Side-chain swaps in a nanobody against a bacterial antitoxin protein

The target is a bacterial antitoxin Xre/MbcA/ParS-like toxin-binding domain-containing protein.

Target sequence: MINNAISDSLINNFLGLFTDTGEVKIEETRNFLSLSKVELASAFGLSQDQIREERMAAKTKERFAELATALEYVAETFDGDKTKTSFWLNTPNPNFGGATPKSLIIKGRYQKLLKFILAAKQGY

Starting nanobody (VHH), numbered sequentially along the chain: QVQLQESGGGLVQPGGSLRLSCAASGDVSSIGVIGWYRQSPGKQRELVATIWDDGSTDHVYSVKGRFTISRENAKNAWYLQMNSLKPEDTGVYYCHAVLKSGRTSWGQGTQVTVSS

Co-folded model of the target and the binder:
Amino acid sequence: MINNAISDSLINNFLGLFTDTGEVKIEETRNFLSLSKVELASAFGLSQDQIREERMAAKTKERFAELATALEYVAETFDGDKTKTSFWLNTPNPNFGGATPKSLIIKGRYQKLLKFILAAKQGY
Amino acid sequence: QVQLQESGGGLVQPGGSLRLSCAASGDVSSIGVIGWYRQSPGKQRELVATIWDDGSTDHVYSVKGRFTISRENAKNAWYLQMNSLKPEDTGVYYCHAVLKSGRTSWGQGTQVTVSS
């Protein structure tokens, strides 16, 4: 089920976070979020060496693909508008107790964001 | 890249006014939205007002009618006019840019103190 959700997000690719073959672009994802390499690695409980795309473990790639999928779903809500997408990510949100969606990512809770967005897309 | 510098903060009595400025340098044409945020001691940073590149604005309920965000294109500057200031408006005010690429930039902040 999670793989189907990831596959569905790749159809649009508004932010360009995936290659044409469906591989997640880690650096593009990091840059879109305005995170340093240290910050991204810390958010996932990893060292900077573990987030290098050329040698990344498959499980780690899957976790980043889940994050990128959540971001692409948010972008889809805004018809691909990167400014509105990023503004939303940086705005305090009552659905997260006043925290920003980006802060969930920084705290390693990107799966909460993905779950929220998937529920919204399914009409919950 | 865009760099932001806030100014105009200070100490003011309740009921007074201040005008905050946010000066931008670098690739200013890439800015899609400017927001003013504030952070009171012991609290989370909160949104105060936004202005989009199409000129549309929003203000949070607690400042509507008292604060006005505006833009001066010729100077690459944005302003927050703050009237009828209250002690609860005390905090550090930040200018925040979201670029058309989605990248973001923060200013350093300017202190506003409303002393009863």

All structures and outcomes here are computed predictions, not experimental measurements.

Trial 1. The swap K100F, in the binder's CDR3 loop, is likely to be highly detrimental to binding relative to the starting design. K100 only grazes target K82 and T83, yet with phenylalanine in its place the binder cannot be placed reliably on the target. Such light contacts do not explain so large a loss, though a rigid, hydrophobic ring may be harder to accommodate at this polar edge than a flexible lysine. The starting design remains the current lead.

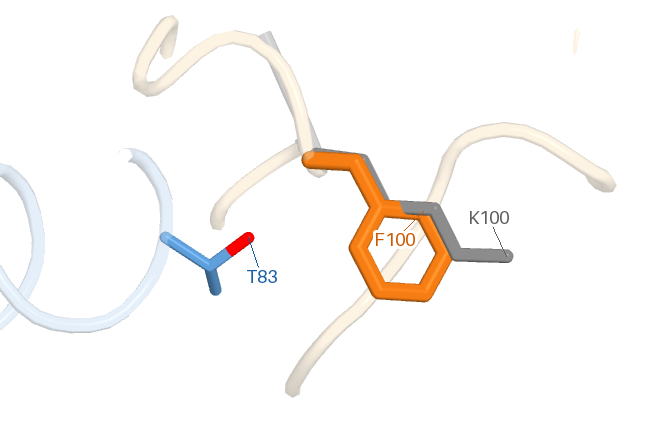
K100F laid onto the earlier design's pose near target T83, with the old side chain in gray, the new one in orange and the target in blue. The close-ups each come from a single predicted structure, whose polar contacts are dashed; the text counts only contacts that most of the models share.

Trial 2. Introduced into CDR3, S101D gives an improved predicted affinity. Serine and aspartate both sit at the fringe of the interface, in marginal contact with target F32 and K82, so no new bond accounts for the gain. One possibility is that a carboxylate held on a short side chain is well placed to feel the positive charge of K82. S101D is carried forward.

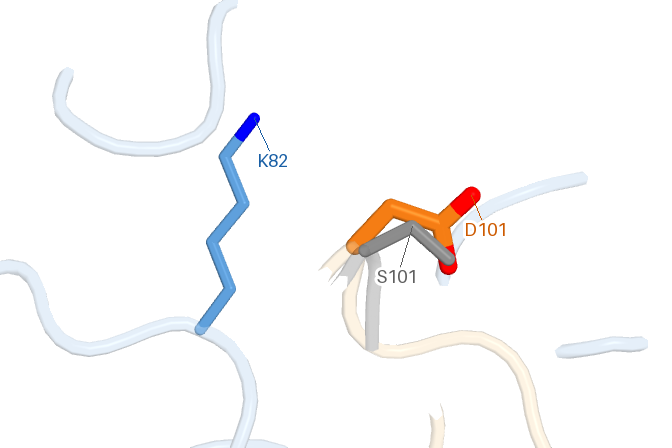
S101D beside target K82.

Trial 3. The T50S swap in CDR2 is predicted to boost affinity for the target. Threonine rests against target F87, and serine, smaller by a methyl group, keeps that contact. The binder's framework residue L47 also settles against F87, recovering a contact seen in the starting design. Removing the methyl may let the surrounding side chains fit more closely around the target's ring. T50S joins S101D in the current lead.

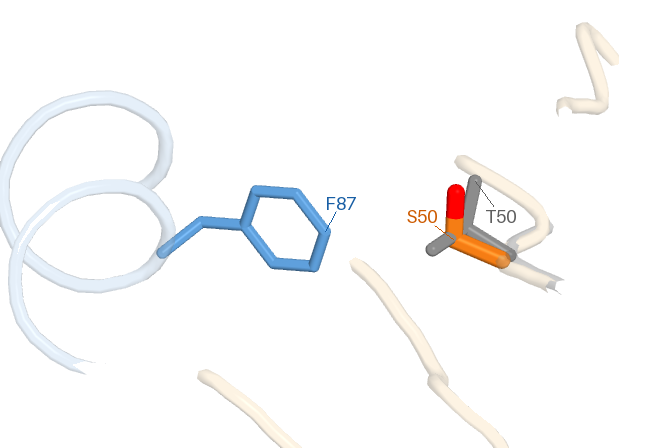
T50S beside target F87.

Trial 4. For the binder in complex with the target, D101E is modelled as an affinity-reducing change. Glutamate brushes target F32 and K82 just as aspartate does, and the backbone of binder K100 even gains a hydrogen bond to target T83, so the contacts leave the loss unexplained. Because the charge is unchanged, the comparison suggests that side-chain length matters here, perhaps because the extra methylene makes the carboxylate more mobile or less well placed. The current lead keeps D101.

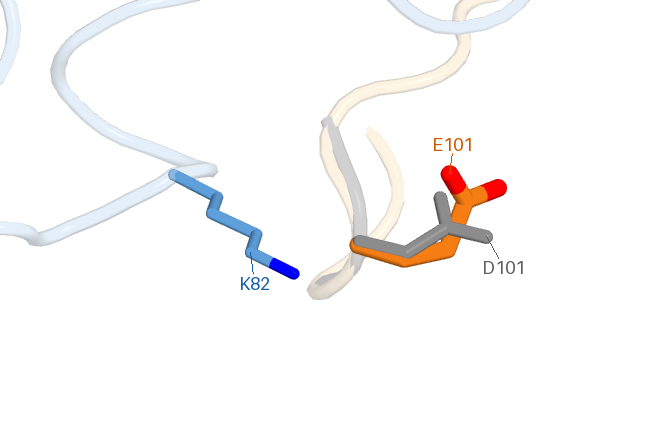
D101E beside target K82.

Trial 5. W52K, in CDR2, is likely to be detrimental to binding relative to the current lead. The broad indole of W52 lies across target T83, K84 and F87, whereas lysine finds no lasting contact with the target. Binder Y37 gains a hydrogen bond to the backbone of target N90, but this does not make up the difference. The probable cost is the lost packing surface, and a positive charge near target K84 may add to it. W52 stays.

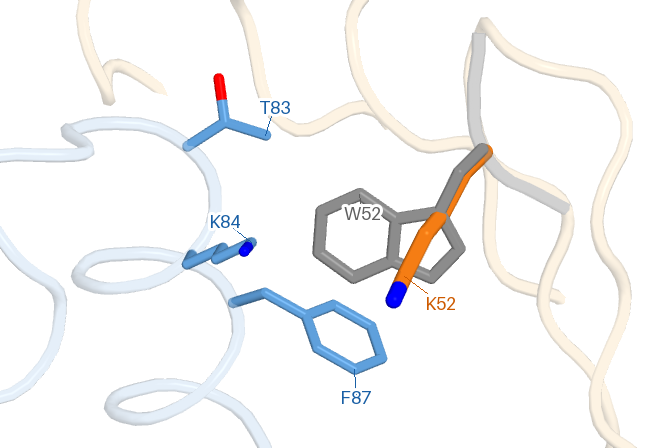
W52K with target T83, K84 and F87.

Trial 6. Introduced at the same position, W52Y gives a computed affinity that is severely compromised. Where tryptophan covers target T83, K84 and F87, the tyrosine variant yields no dependable binding geometry, so its contacts cannot be read. An aromatic ring alone appears to be insufficient. Tyrosine has a smaller face and a hydroxyl at its tip, and it may fail to match the surface that the fused rings of tryptophan span. The swap is not kept.

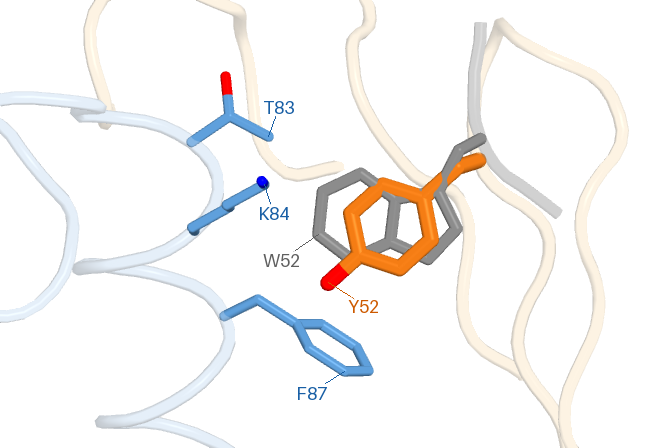
W52Y with target T83, K84 and F87.

Trial 7. The W52L swap is expected to compromise affinity for the target heavily. Leucine holds none of the contacts that tryptophan makes with target T83, K84 and F87. The hydrogen bond from binder Y37 to the backbone of target N90 appears again, and again brings no rescue. With a charged, an aromatic and an aliphatic replacement all falling short, the size and shape of the indole seem to matter more than general hydrophobicity. The current lead retains W52.

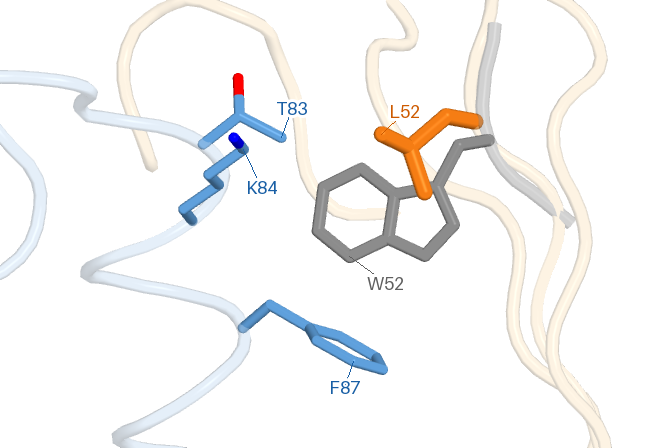
W52L with target T83, K84 and F87.

Trial 8. In the modelled complex, the CDR3 swap R103L is an affinity-reducing change. In the current lead, arginine lies against target N31, while leucine only skims N31, F32 and S34. A long, flexible side chain with a polar end probably reaches and suits the asparagine better than a shorter, branched hydrocarbon does. R103 is retained.

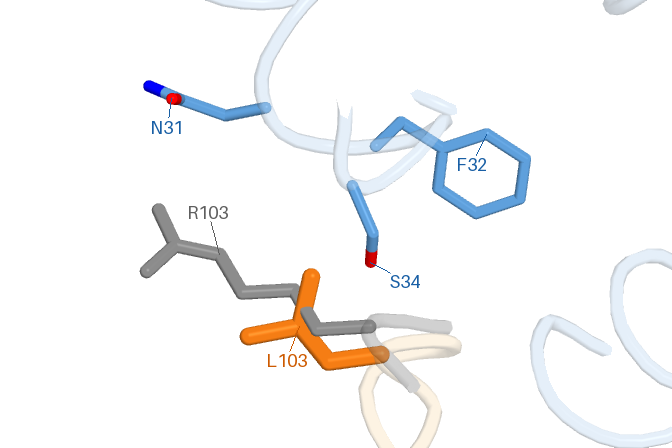
R103L with target N31, F32 and S34.

Trial 9. T104S, also in CDR3, is likely to be beneficial for binding relative to the current lead. Threonine forms hydrogen bonds to target S34 through both its backbone and its side chain, and serine keeps only the backbone bond. The contacts therefore do not explain the gain, but they suggest that the side-chain bond is dispensable. Shedding the branching methyl may ease crowding or let the backbone sit more comfortably. The current lead now carries T50S, S101D and T104S.

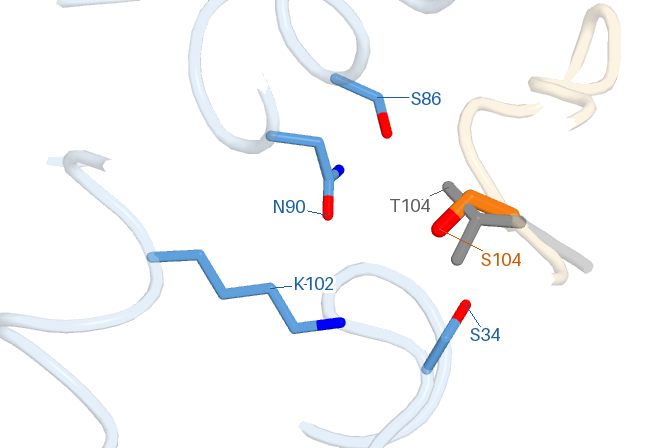
T104S with target S34, S86, N90 and K102.

Trial 10. Introduced into CDR3, G102I gives a sharply reduced predicted affinity. G102 makes a backbone hydrogen bond to target S86, and the isoleucine variant has no convincing placement on the target. Lacking a side chain, glycine lets a main chain come close to its partner and take conformations that a β-branched residue resists. Either property could be what the loop needs here. G102 stays.

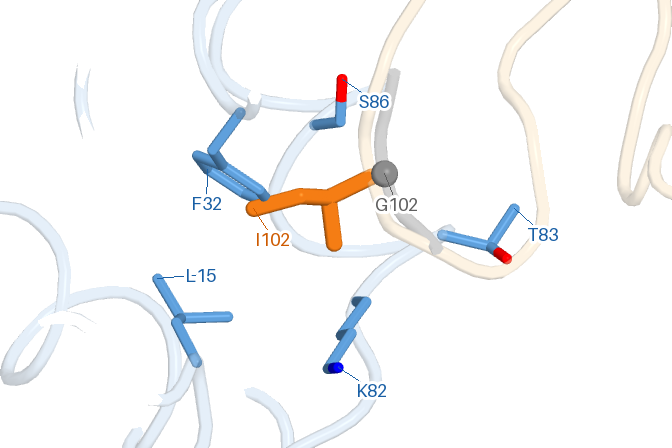
G102I laid onto the earlier design's pose, with target L15, F32, K82, T83 and S86.

Trial 11. The S104R swap is predicted to weaken affinity for the target greatly. Serine holds a backbone hydrogen bond to target S34, but with arginine the arrangement of the whole complex becomes uncertain. Across serine, threonine and arginine, the outcome worsens as the side chain grows. This suggests that there is little spare room where this stretch of backbone meets the target. The current lead keeps S104.

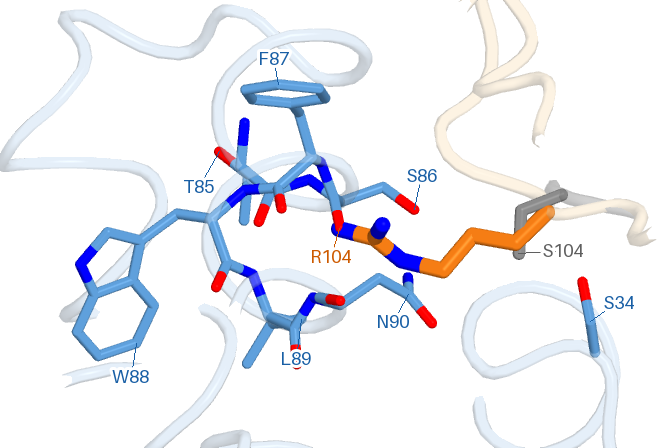
S104R laid onto the earlier design's pose, with target S34 and the stretch from T85 to N90.

Trial 12. For the binder in complex with the target, the CDR2 swap S50R is computed to be a strongly affinity-reducing change. Arginine still contacts target F87, as serine does, but its neighbours suffer: binder L47 loses its packing against target T91, and binder W52 loses its packing against F87. The long, charged side chain probably props the surfaces apart. A residue can thus keep its own contact while disturbing those around it. S50 is retained.

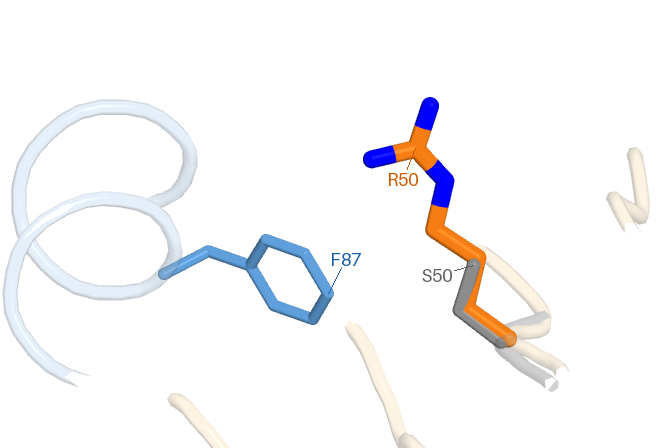
S50R beside target F87.

Trial 13. R103G is likely to be highly detrimental to binding relative to the current lead. The contact between arginine and target N31 disappears, leaving glycine only a faint touch on target S34. The loss is larger than with leucine, which suggests that a side chain here is useful even when imperfectly matched. A second glycine directly after binder G102 may also make the loop too flexible to present its backbone to the target. R103 stays.

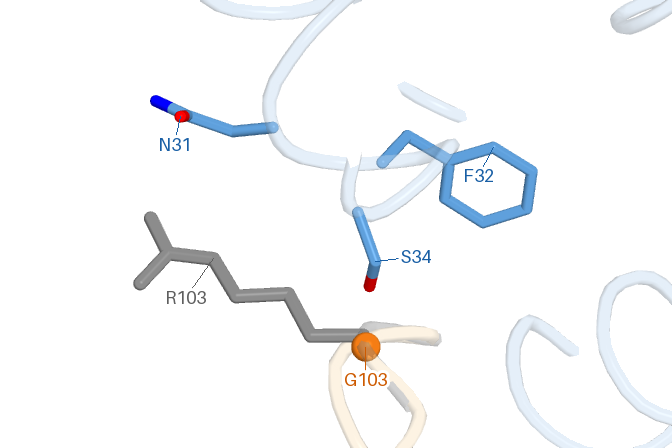
R103G with target N31, F32 and S34.

Trial 14. Introduced into CDR1, G32F gives a modelled affinity that is far lower. Binder G32 makes only glancing contact with target T83, and the phenylalanine variant has no trustworthy bound structure. A light contact need not mean that there is space to fill. The ring may collide with the target surface around T83, or reshape the loop that holds binder V33 against target T83 and F87. The swap is dropped.

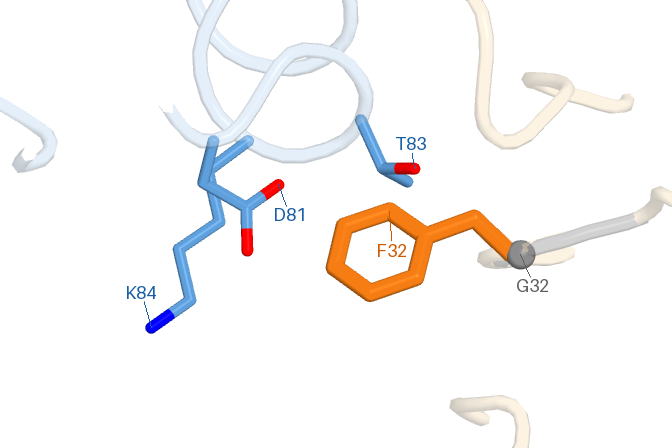
G32F laid onto the earlier design's pose, with target D81, T83 and K84.

Trial 15. The V98D swap in CDR3 is expected to compromise affinity for the target severely. Valine nestles against target T83, S86 and F87 in the middle of the interface, and with aspartate no reliable complex emerges. The two side chains are broadly similar in size, so chemistry is the likelier cause. Burying a carboxylate beside a phenyl ring means stripping away its water for little return. V98 is kept.

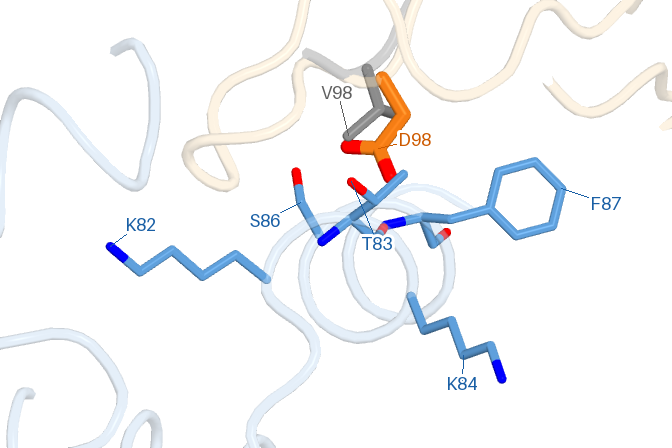
V98D laid onto the earlier design's pose, with target K82, T83, K84, S86 and F87.

Trial 16. For the binder in complex with the target, D101P is predicted to be a strongly affinity-reducing change. Aspartate has only slight contact with target F32 and K82, yet the proline variant loses any well-defined binding mode. Proline removes the charge and the backbone NH while restricting the main chain. It may distort the turn between binder L99 and G102, whose backbones form hydrogen bonds to the target. D101 remains.

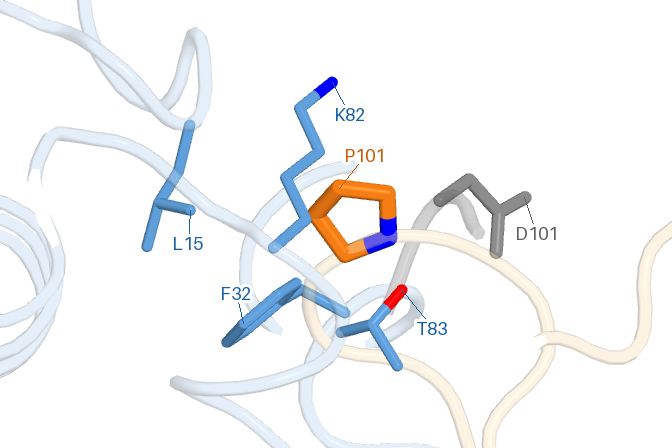
D101P laid onto the earlier design's pose, with target L15, F32, K82 and T83.

Trial 17. D101V is likely to be very detrimental to binding relative to the current lead. The light contacts of aspartate with target F32 and K82 give way to a complex too uncertain to interpret. Valine is nonpolar and β-branched, whereas aspartate and serine are short, polar and common in tight turns. Taken together, the variants at this position suggest that loop shape counts alongside any attraction to K82. The swap is not carried forward.

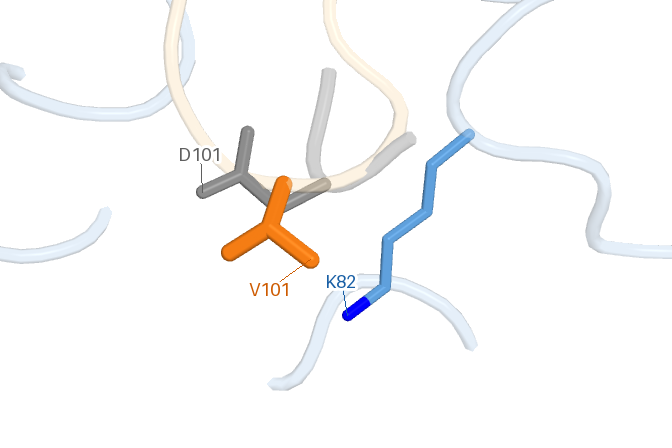
D101V laid onto the earlier design's pose, with target K82.

The best design overall is the one reached in trial 9, with T50S, S101D and T104S. It is predicted to bind far better than the starting design, and its interface is modelled with confidence.

Final sequence: QVQLQESGGGLVQPGGSLRLSCAASGDVSSIGVIGWYRQSPGKQRELVASIWDDGSTDHVYSVKGRFTISRENAKNAWYLQMNSLKPEDTGVYYCHAVLKDGRSSWGQGTQVTVSS

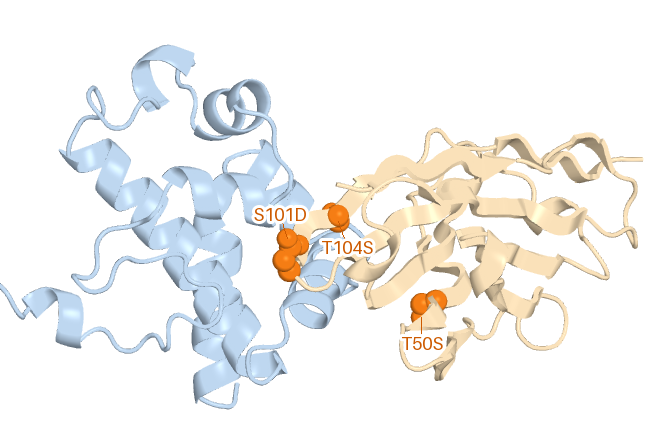
The whole final complex, with the target in pale blue, the binder in pale orange and the side chains changed by T50S, S101D and T104S as orange spheres.

The predictions favor a binder that fits closely around target F87 and the nearby helical residues T83, K84 and S86. Binder V33, L47, S50, W52 and V98 all meet F87. Among the residues tried, this cluster does best with tryptophan at 52, nonpolar valine at 98 and a small serine at 50. Beside it, binder H96 contacts target N90, Y37 engages target T91 and P92, and Q44 reaches target G97 and G98. No swap tests these three binder residues, or V33 and L47, so their preferences remain open.

Along CDR3, the predictions favor a loop that offers its backbone for hydrogen bonding, from binder L99 to target T83, G102 to target S86 and S104 to target S34. The preferred residues in this stretch are lysine at 100, a short acidic aspartate at 101, glycine at 102, a long arginine at 103 against target N31, and a small serine at 104.

The predictions disfavor bulky side chains at binder positions 32, 50, 102 and 104, smaller substitutes for W52 or R103, a negative charge at 98, phenylalanine at 100, and glutamate, proline or valine at 101. Every predicted gain comes from a modest change to a small polar residue, with the main packing and backbone contacts left in place.